Client: My target is myotubularin related protein 7: MEHIRTPKVENVRLVDRVSPKKAALGTLYLTATHVIFVENSPDTRKETWILHSQISTIEKQATTATGCPLLIRCKNFQIIQLIIPQERDCHDVYISLIRLARPGS
My starting antibody Fv is: VH: QVQLVQSGAEVKKPGASVKVSCKASGYTSTYAVTHWVRQAPGQGLEWMGETNARVGVITYNEKFKGKATMTRDTSTSTAYMELSSLRSEDTAVYYCTIGNTRKPGDIYWGQGTLVTVSS VL: DIVMTQTPLSLSVTPGQPASISCRSSQSLEVSEDYTKLEWYLQKPGQSPKLLIYKASDRASGVPDRFSGSGSGTGFTLKISRVEAEDVGVYYCFQTFQTPYTFGGGTKLEIK

Backbone model:
């Protein structure tokens, strides 16, 4: 828990790598064990749960007008791209994930 | 139908602690987020923080970190907020609320718990 | 922190007349075109707050249609088309766009 700088980030977009225009708006949560994305849509309950131990690489990309891209690559070859609206939140999430996931292990 | 019943009014001395309870009935898993709100006498409303039982995350208003500790007992559907090192400015009515994650306008409030801190 | 500024601080209205309450946020509350994280509450004397409006303009269940919300971005308005005696209390705007969530300072509505 002491490695988590911000446990909740609002208004995050989850980009669909197959269809990038189909980004989902939701809330990002960081726990001791998981990165969790919950869609804001009232008609869907789509949640994405990623164990920190399943993360292989994390890449923070240059901030654009739409936000700060964060790319998470998993050991099972899953790729999760998030767009975090504020740079400071993106930095805090990135630092937290590097400490919790220990990528490259 | 969801109802929130809070614990009764408390009178405390400076330096003491108080633990306010908020019991939900008629709940479903879509009512996972509990908020705490305070209202000092004659004053407006102030958001203190929330617990999200579904994801296991607590988010505090920075103003209340170290003052408030929010917990939940899922077996009894009861949320708790403990206030430590009480001072006279902590005198307020404390509300809990619960929201439906699938229906944004579906929000329930407890009746409020008056905590009075006096010498 | 997002600052929510309400005007007026109080108003006194003759029954049957309209009332209008303004709320301004220090930054945009718009998540998308159809999703603005702004709510309006009424706290009647001696009671818990009750939700009137969510998403800036959607009435909560059981709220009379004389209540309407409008606005986007940073400016929001709650209107009561014909004030009734039961509408007395303090009205609050509330943003859930970004933690810490914040309320406006409140607007007290009284009957003349």
């Amino acid at each position: 828990m002491e490695h988590i700088r911000t446990p909740k980030v609002e208004n995050v977009r989850l980009v669909d790598r197959v269809s990038p225009k189909k980004a989902a708006l939701g809330t990002l949560y960081l726990t001791a064990t998981h990165v969790i994305f919950v869609e804001n849509s009232p008609d869907t309950r789509k949640e994405t749960w990623i164990l920190h131990s399943q993360i292989s690489t994390i890449e923070k990309q240059a901030t654009t007008a739409t936000g700060c891209p964060l790319l998470i690559r998993c050991k099972n070859f899953q790729i999760i791209q998030l767009i975090i609206p504020q740079e400071r939140d993106c930095h805090d999430v990135y630092i937290s994930l590097i400490r919790l996931a220990r990528p490259g292990s | 139908q969801v109802q929130l019943v809070q614990s009764g009014a408390e009178v405390k001395k400076p330096g003491a602690s108080v633990k306010v309870s908020c019991k939900a009935s008629g709940y479903t898993s879509t009512y996972a987020v509990t908020h705490w709100v305070r209202q000092a006498p004659g004053q407006g409303l102030e958001w203190m923080g929330e617990t999200n039982a579904r994801v296991g995350v607590i988010t505090y208003n920075e103003k209340f970190k170290g003052k408030a500790t929010m917990t939940r007992d899922t077996s009894t559907s009861t949320a708790y907020m403990e206030l430590s090192s009480l001072r006279s400015e902590d005198t307020a009515v404390y509300y809990c609320t619960i929201g439906n994650t699938r229906k944004p306008g579906d929000i329930y409030w407890g009746q409020g718990t008056l905590v009075t801190v006096s010498s | 922190d997002i600052v929510m500024t309400q005007t007026p601080l109080s108003l006194s209205v003759t029954p049957g007349q309209p009332a209008s309450i303004s709320c301004r946020s220090s930054q945009s509350l718009e998540v998308s075109e159809d999703y603005t994280k702004l709510e309006w509450y009424l706290q009647k004397p001696g009671q818990s707050p009750k939700l009137l409006i969510y998403k800036a303009s959607d009435r909560a269940s059981g709220v009379p249609d004389r209540f309407s919300g409008s606005g986007s971005g940073t400016g929001f308005t709650l209107k009561i088309s014909r004030v009734e005696a039961e509408d007395v209390g303090v009205y609050y705007c509330f943003q859930t766009f970004q933690t810490p969530y914040t309320f406006g300072g409140g607007t007290k509505l009284e009957i003349k």
How does it sit?

Consultant: Nothing here is measured; structures and binding effects alike are computed. Numbering is sequential along each chain; binder residues are labelled heavy or light, and the rest are the target's.

Heavy CDR2 lies against the target's strands: heavy E50 and R54 form salt bridges with K8 and E47, while heavy N52, V55 and V57 surround Y29. Light K37, F97 and Y101 engage the K8, E10 and N11 stretch.

Client: Take heavy R102L with light F97L. The arginine, in CDR3, rests against like-charged R45; the phenylalanine lies on N11, bonding to it through the backbone. Is affinity gained or lost?

Consultant: Predicted affinity falls. Heavy L102 still meets R45, and light L97 keeps the backbone bond, but packing on N11 goes, as does light Y35's on N40. Those losses may outweigh any relief of repulsion.

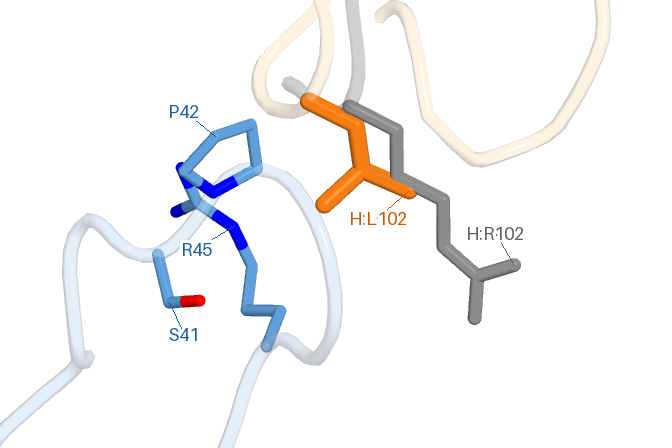
Heavy R102L near S41, P42 and R45, with the old side chain gray, the new orange and target residues blue. These views use one predicted model apiece and draw its polar contacts as dashes; some don't hold up in repeat predictions, and the text doesn't count them.

Client: Does heavy R54K with light Y35Q weaken or strengthen association? The arginine pairs with E47; the tyrosine touches N40.

Consultant: It weakens it greatly in the prediction, leaving no reliable pose. Keeping the charge may not preserve arginine's reach, though either mutation could be responsible.

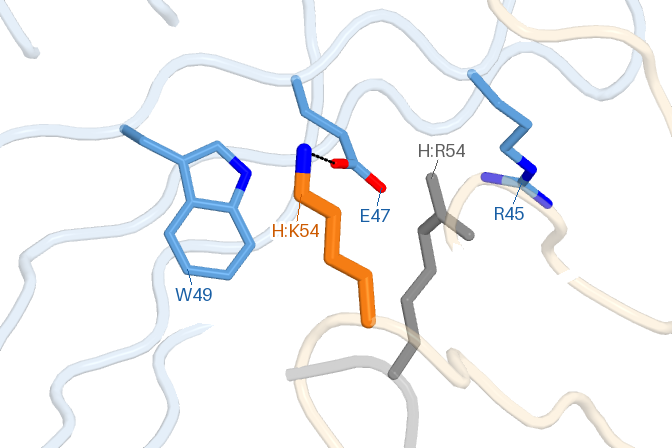
Heavy R54K beside R45, E47 and W49.

Client: Should heavy R102T with light Y35F/T99L bind worse than the incumbent, our best so far? The old residues meet R45, N40 and, faintly, K8 and E10.

Consultant: Yes, it is expected to bind far worse. No dependable arrangement emerges, so contacts cannot explain why.

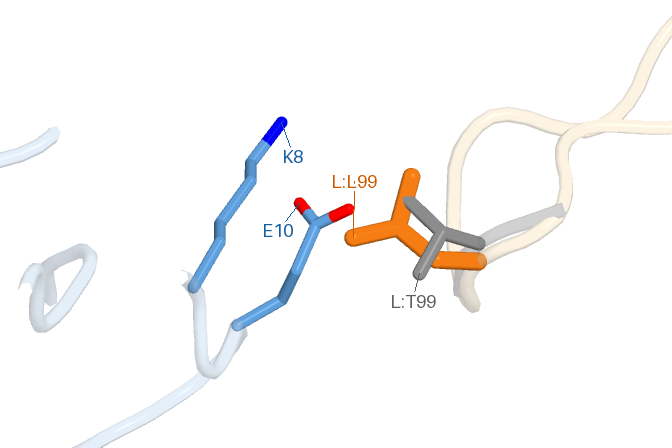
Light T99L near K8 and E10, overlaid on the incumbent's pose.

Client: Is heavy V55I/R102H with light Y35I deleterious? The valine covers Y29 and I36; the others touch R45 and N40.

Consultant: Yes, severely, by prediction. The mutant cannot be placed confidently, and blame cannot be divided among its mutations.

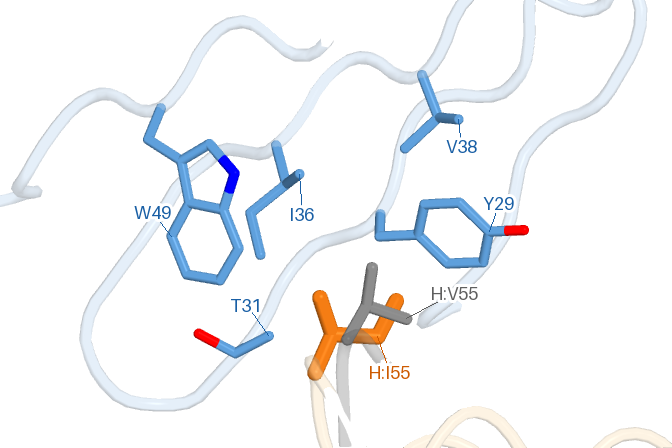
Heavy V55I among Y29, I36 and W49.

Client: How does heavy R102Y with light S32N alter recognition? The arginine faces R45; the serine has no steady partner.

Consultant: Predicted recognition improves, making this the incumbent. Heavy Y102 lies against V38, P42 and R45 and hydrogen-bonds to E47. Light N32 grazes R13 and L25, light V31 gains N11, and light Y35 shifts from N40 to L25. A broad, neutral ring replacing a repelled charge probably helps, although the mutations are not separated.

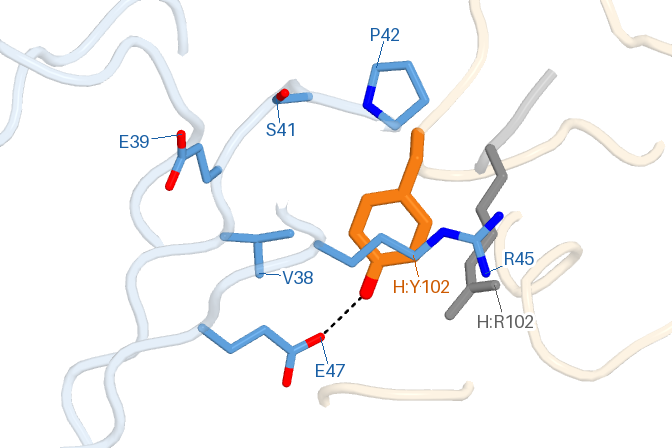
Heavy R102Y among V38, P42, R45 and E47.

Client: Does heavy V57F/Y102R gain or lose affinity? The valine sits on P7 and Y29; the tyrosine spans V38, P42, R45 and E47.

Consultant: It loses much predicted affinity and has no trustworthy pose. Renewed repulsion from R45, or crowding by phenylalanine, could contribute.

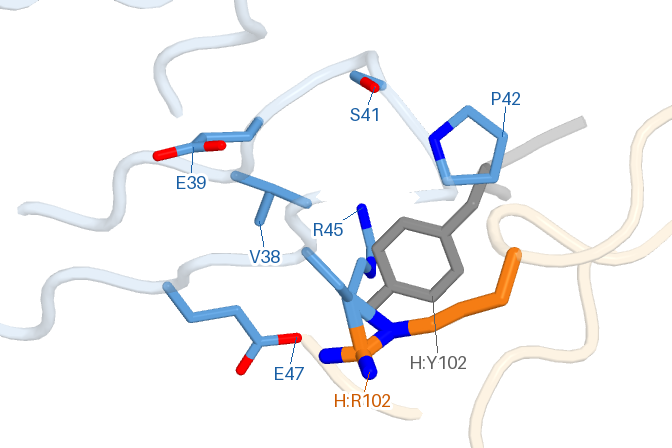
Heavy Y102R near V38, P42, R45 and E47.

Client: Does heavy V55I with light V31A/A60Y weaken or strengthen association? Heavy V55 touches Y29 and I36; light V31 touches N11 and L25, with a backbone bond to R13; light A60 makes no steady contact.

Consultant: Modelled association is about unchanged, so the incumbent stays. Heavy I55 additionally reaches W49, light A31 loses the R13 bond, and light Y60 remains unengaged. Gains and losses may cancel.

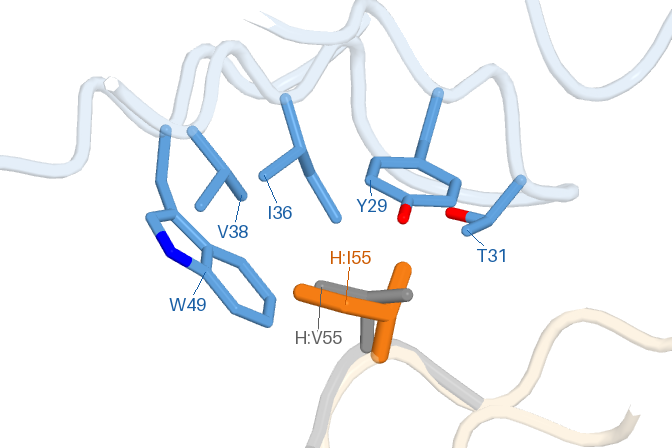
Heavy V55I beside Y29, I36 and W49.

Client: Should heavy V57M with light Y101L bind worse? The valine contacts P7 and Y29; the tyrosine hydrogen-bonds to K8 and E10.

Consultant: Yes, far worse, as computed. Methionine keeps its neighbours and adds T31, but light L101 loses touch with the target. Leucine lacks tyrosine's reach and hydroxyl, which seems the likelier cause.

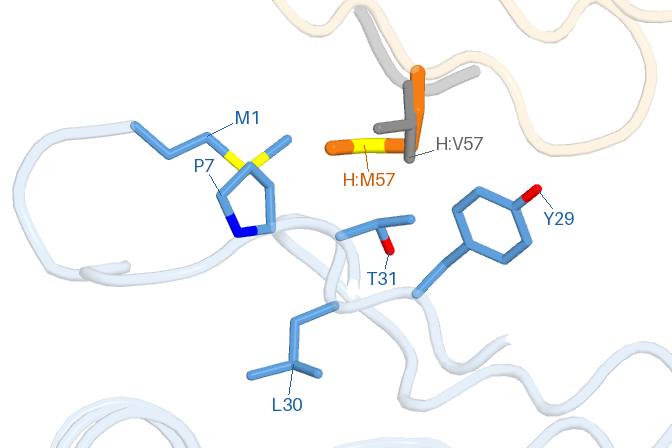
Heavy V57M near P7, Y29 and T31.

Client: Is heavy I58L/Y102F with light F97I deleterious? The isoleucine brushes P7, the tyrosine bonds to E47 beside P42 and R45, and the phenylalanine lies on N11.

Consultant: Yes, predicted binding drops steeply, with no convincing placement. Losing the tyrosine's hydroxyl or the ring over N11 might matter.

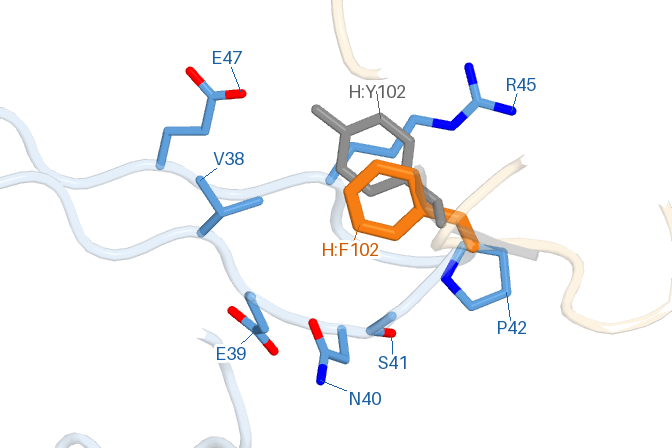
Heavy Y102F near P42, R45 and E47, overlaid on the incumbent's pose.

Client: How does heavy R54L with light Y35M/K37R alter recognition? Heavy R54 pairs with E47, light Y35 rests on L25, and light K37 engages E10 and N11.

Consultant: Modelled recognition worsens. Leucine still touches E47, methionine L25 and arginine N11, but the salt bridges to E47 and E10 disappear. Contact alone apparently substitutes poorly for charge pairing.

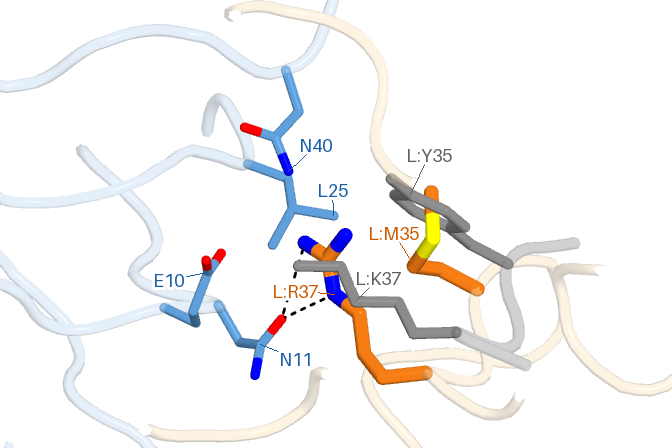
Light Y35M/K37R near E10, N11, L25 and N40.

Client: Does heavy E50R/R54V/V55P with light Y35N gain or lose affinity? These positions supply salt bridges to K8 and E47 and packing against Y29, I36 and L25.

Consultant: Computed affinity falls sharply, without a credible pose. Plausibly, arginine repels K8, valine cannot pair with E47, and proline distorts the loop.

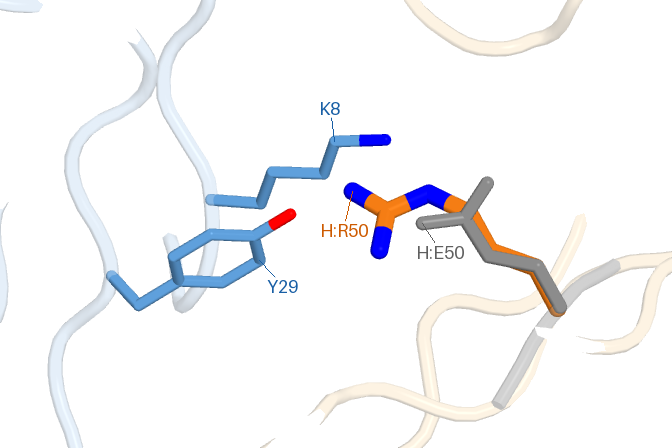
Heavy E50R near K8 and Y29, overlaid on the incumbent's pose.

Client: Does heavy Y102R/K103R with light E30V weaken or strengthen association? Only the tyrosine has steady partners: V38, P42, R45 and E47.

Consultant: It is predicted to weaken it. Heavy R102 bonds to T44's backbone but gives up V38, P42 and E47 and sits near positive R45. That exchange is the likely cost, since the other new residues stay unengaged.

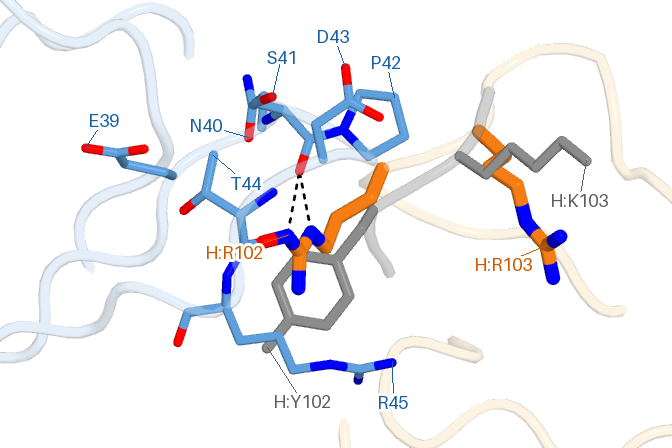
Heavy Y102R/K103R near P42, T44 and R45.

Client: Should heavy I58T/Y102N with light N32V/Y35A bind worse? Heavy I58 skims P7, heavy Y102 covers V38, P42 and R45, light N32 grazes R13 and L25, and light Y35 rests on L25.

Consultant: Yes, much worse by prediction, and its placement is uncertain. Replacing both rings with small side chains may remove too much packing surface.

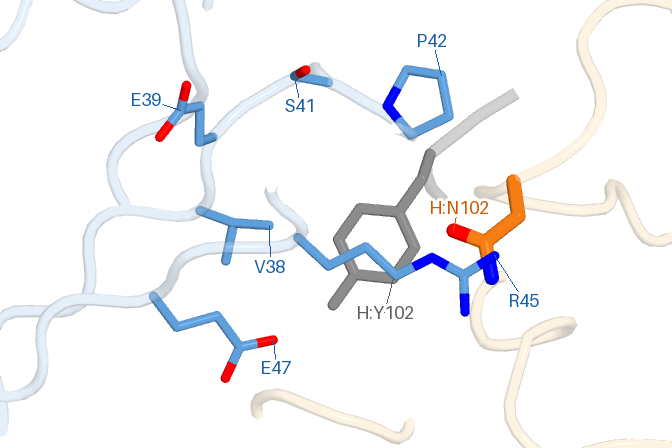
Heavy Y102N near V38, P42 and R45, overlaid on the incumbent's pose.

Client: Is heavy A53E/V55I with light E30R/V31A deleterious? Heavy V55 meets Y29 and I36, light V31 meets N11, R13 and L25, and the others lack steady partners.

Consultant: No, it is predicted to be advantageous and becomes the incumbent. Heavy I55 adds W49, while light A31 keeps only the backbone bond to R13. Heavy Y31 gains R45, and heavy Y102 reaches N40, trading its E47 bond for one to E39's backbone. Both valine mutations appear in the earlier neutral mutant, so heavy E53 or light R30 may help indirectly, though neither holds a target contact.

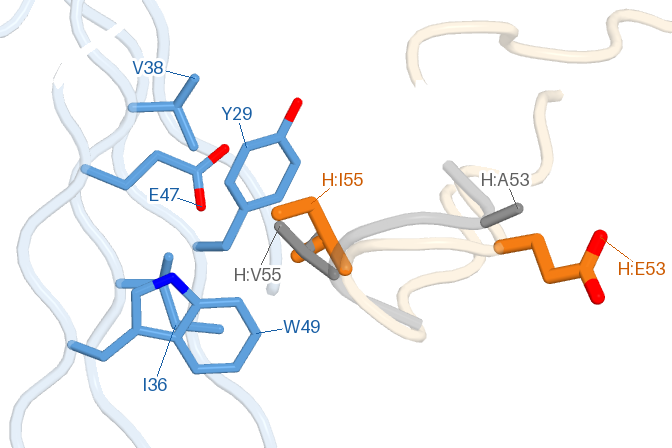
Heavy A53E/V55I with Y29, I36, E47 and W49.

Client: How does heavy T101Y with light Y35F/T96N alter recognition? Heavy T101 is unengaged; light Y35 just brushes N40, and light T96 likewise E10.

Consultant: Modelled recognition improves, so this is now the incumbent. Heavy Y101 skims V38 and E47, light F35 has no steady partner, and light N96 still grazes E10. Heavy N52 gains packing on Y29, while light K37 loses its N11 bond. These small shifts do not clearly explain the gain.

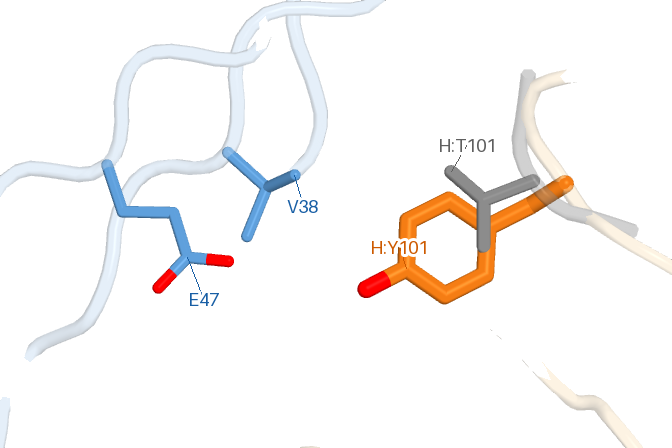
Heavy T101Y near V38 and E47.

Client: Does heavy V57F/Y101W/G105S with light Y101R gain or lose affinity? Heavy V57 sits on P7 and Y29, heavy Y101 skims V38 and E47, heavy G105 is unengaged, and light Y101 bonds to K8 and E10.

Consultant: It loses a great deal of predicted affinity. Heavy F57 adds K8, heavy W101 and S105 find no partners, and heavy I55 loses I36. Light R101 pairs with E10 but approaches positive K8. A neutral hydroxyl probably suits these opposite charges better, though the bulkier heavy F57 may share the blame.

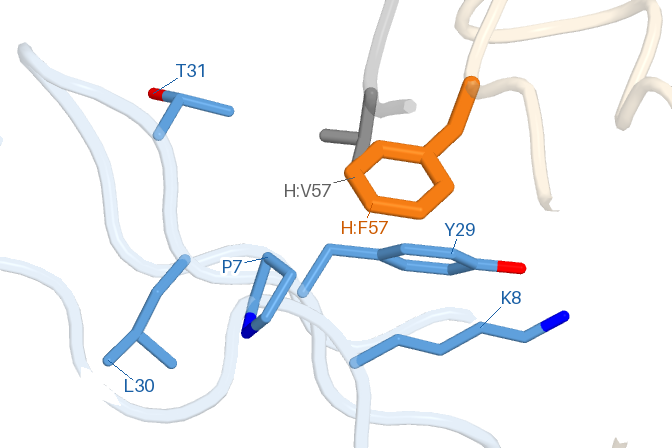
Heavy V57F near P7, K8 and Y29.

Client: Does heavy Y31L/Y102R weaken or strengthen association? Both tyrosines touch R45; heavy Y102 also covers N40, S41 and P42 and bonds to E39's backbone.

Consultant: Computed association weakens greatly. Heavy L31 leaves R45 and merely grazes V38 and E47. Heavy R102 gains a salt bridge to E47 and a bond to T44's backbone, but loses packing on N40 through P42 and faces R45's charge. New polar contacts apparently cannot replace the rings.

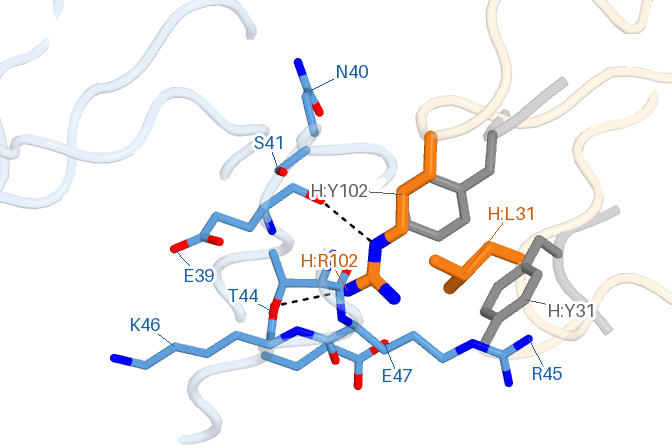
Heavy Y31L/Y102R near E39, T44, R45 and E47.

Client: Should heavy Y102R with light R30V/A31V/N96T bind worse? The tyrosine lies along that same loop; light R30 is unengaged, light A31 brushes N11, R13 and L25, and light N96 grazes E10.

Consultant: Yes, it is expected to bind far worse. Heavy R102 bonds to the backbones of E39, S41 and K46 and pairs with E47, while light V31 meets L25 and N40. Losing the tyrosine's broad packing may outweigh all this, although the light mutations could contribute.

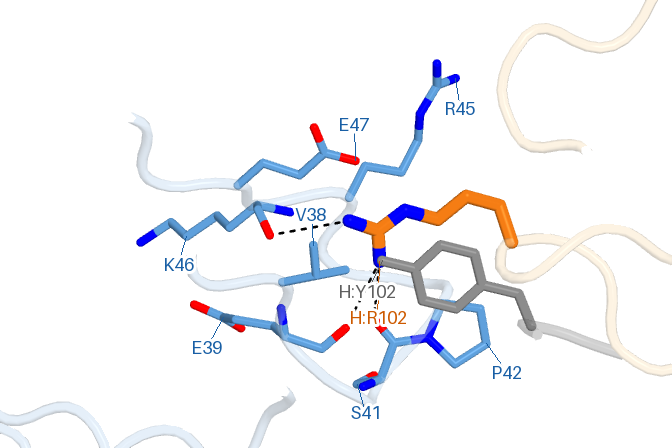
Heavy Y102R near E39, S41, R45, K46 and E47.

Client: Which design comes out best?

Consultant: The incumbent carrying heavy A53E/V55I/T101Y/R102Y and light E30R/V31A/S32N/Y35F/T96N. It has a confidently modelled interface and is predicted to bind far better than the start.

Its sequence is: VH: QVQLVQSGAEVKKPGASVKVSCKASGYTSTYAVTHWVRQAPGQGLEWMGETNERIGVITYNEKFKGKATMTRDTSTSTAYMELSSLRSEDTAVYYCTIGNYYKPGDIYWGQGTLVTVSS VL: DIVMTQTPLSLSVTPGQPASISCRSSQSLRANEDFTKLEWYLQKPGQSPKLLIYKASDRASGVPDRFSGSGSGTGFTLKISRVEAEDVGVYYCFQNFQTPYTFGGGTKLEIK

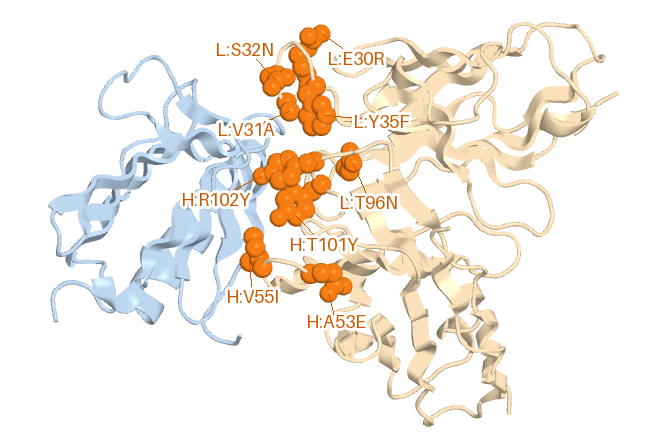
The final complex, with the target pale blue, the binder pale orange and side chains differing from the start as orange spheres.

Client: What does this target want from a binder?

Consultant: The predictions favor tyrosine at heavy 102, lying along the N40 to R45 loop and bonding to E39's backbone, with heavy Y31 also against R45. On the strands, they favor complementary charges, heavy E50 for K8 and heavy R54 for E47. Around Y29 they favor heavy N52's hydrogen bond and branched hydrophobic residues: isoleucine or valine at heavy 55, valine at heavy 57. Light Y101 supplies a neutral bridge between K8 and E10, and light F97 a ring over N11.

They argue against arginine at heavy 102 or light 101, each near a target positive charge, and against enlarging heavy 57 or giving up the heavy CDR2 salt bridges. Since every mutant combines mutations, each of these preferences remains an inference.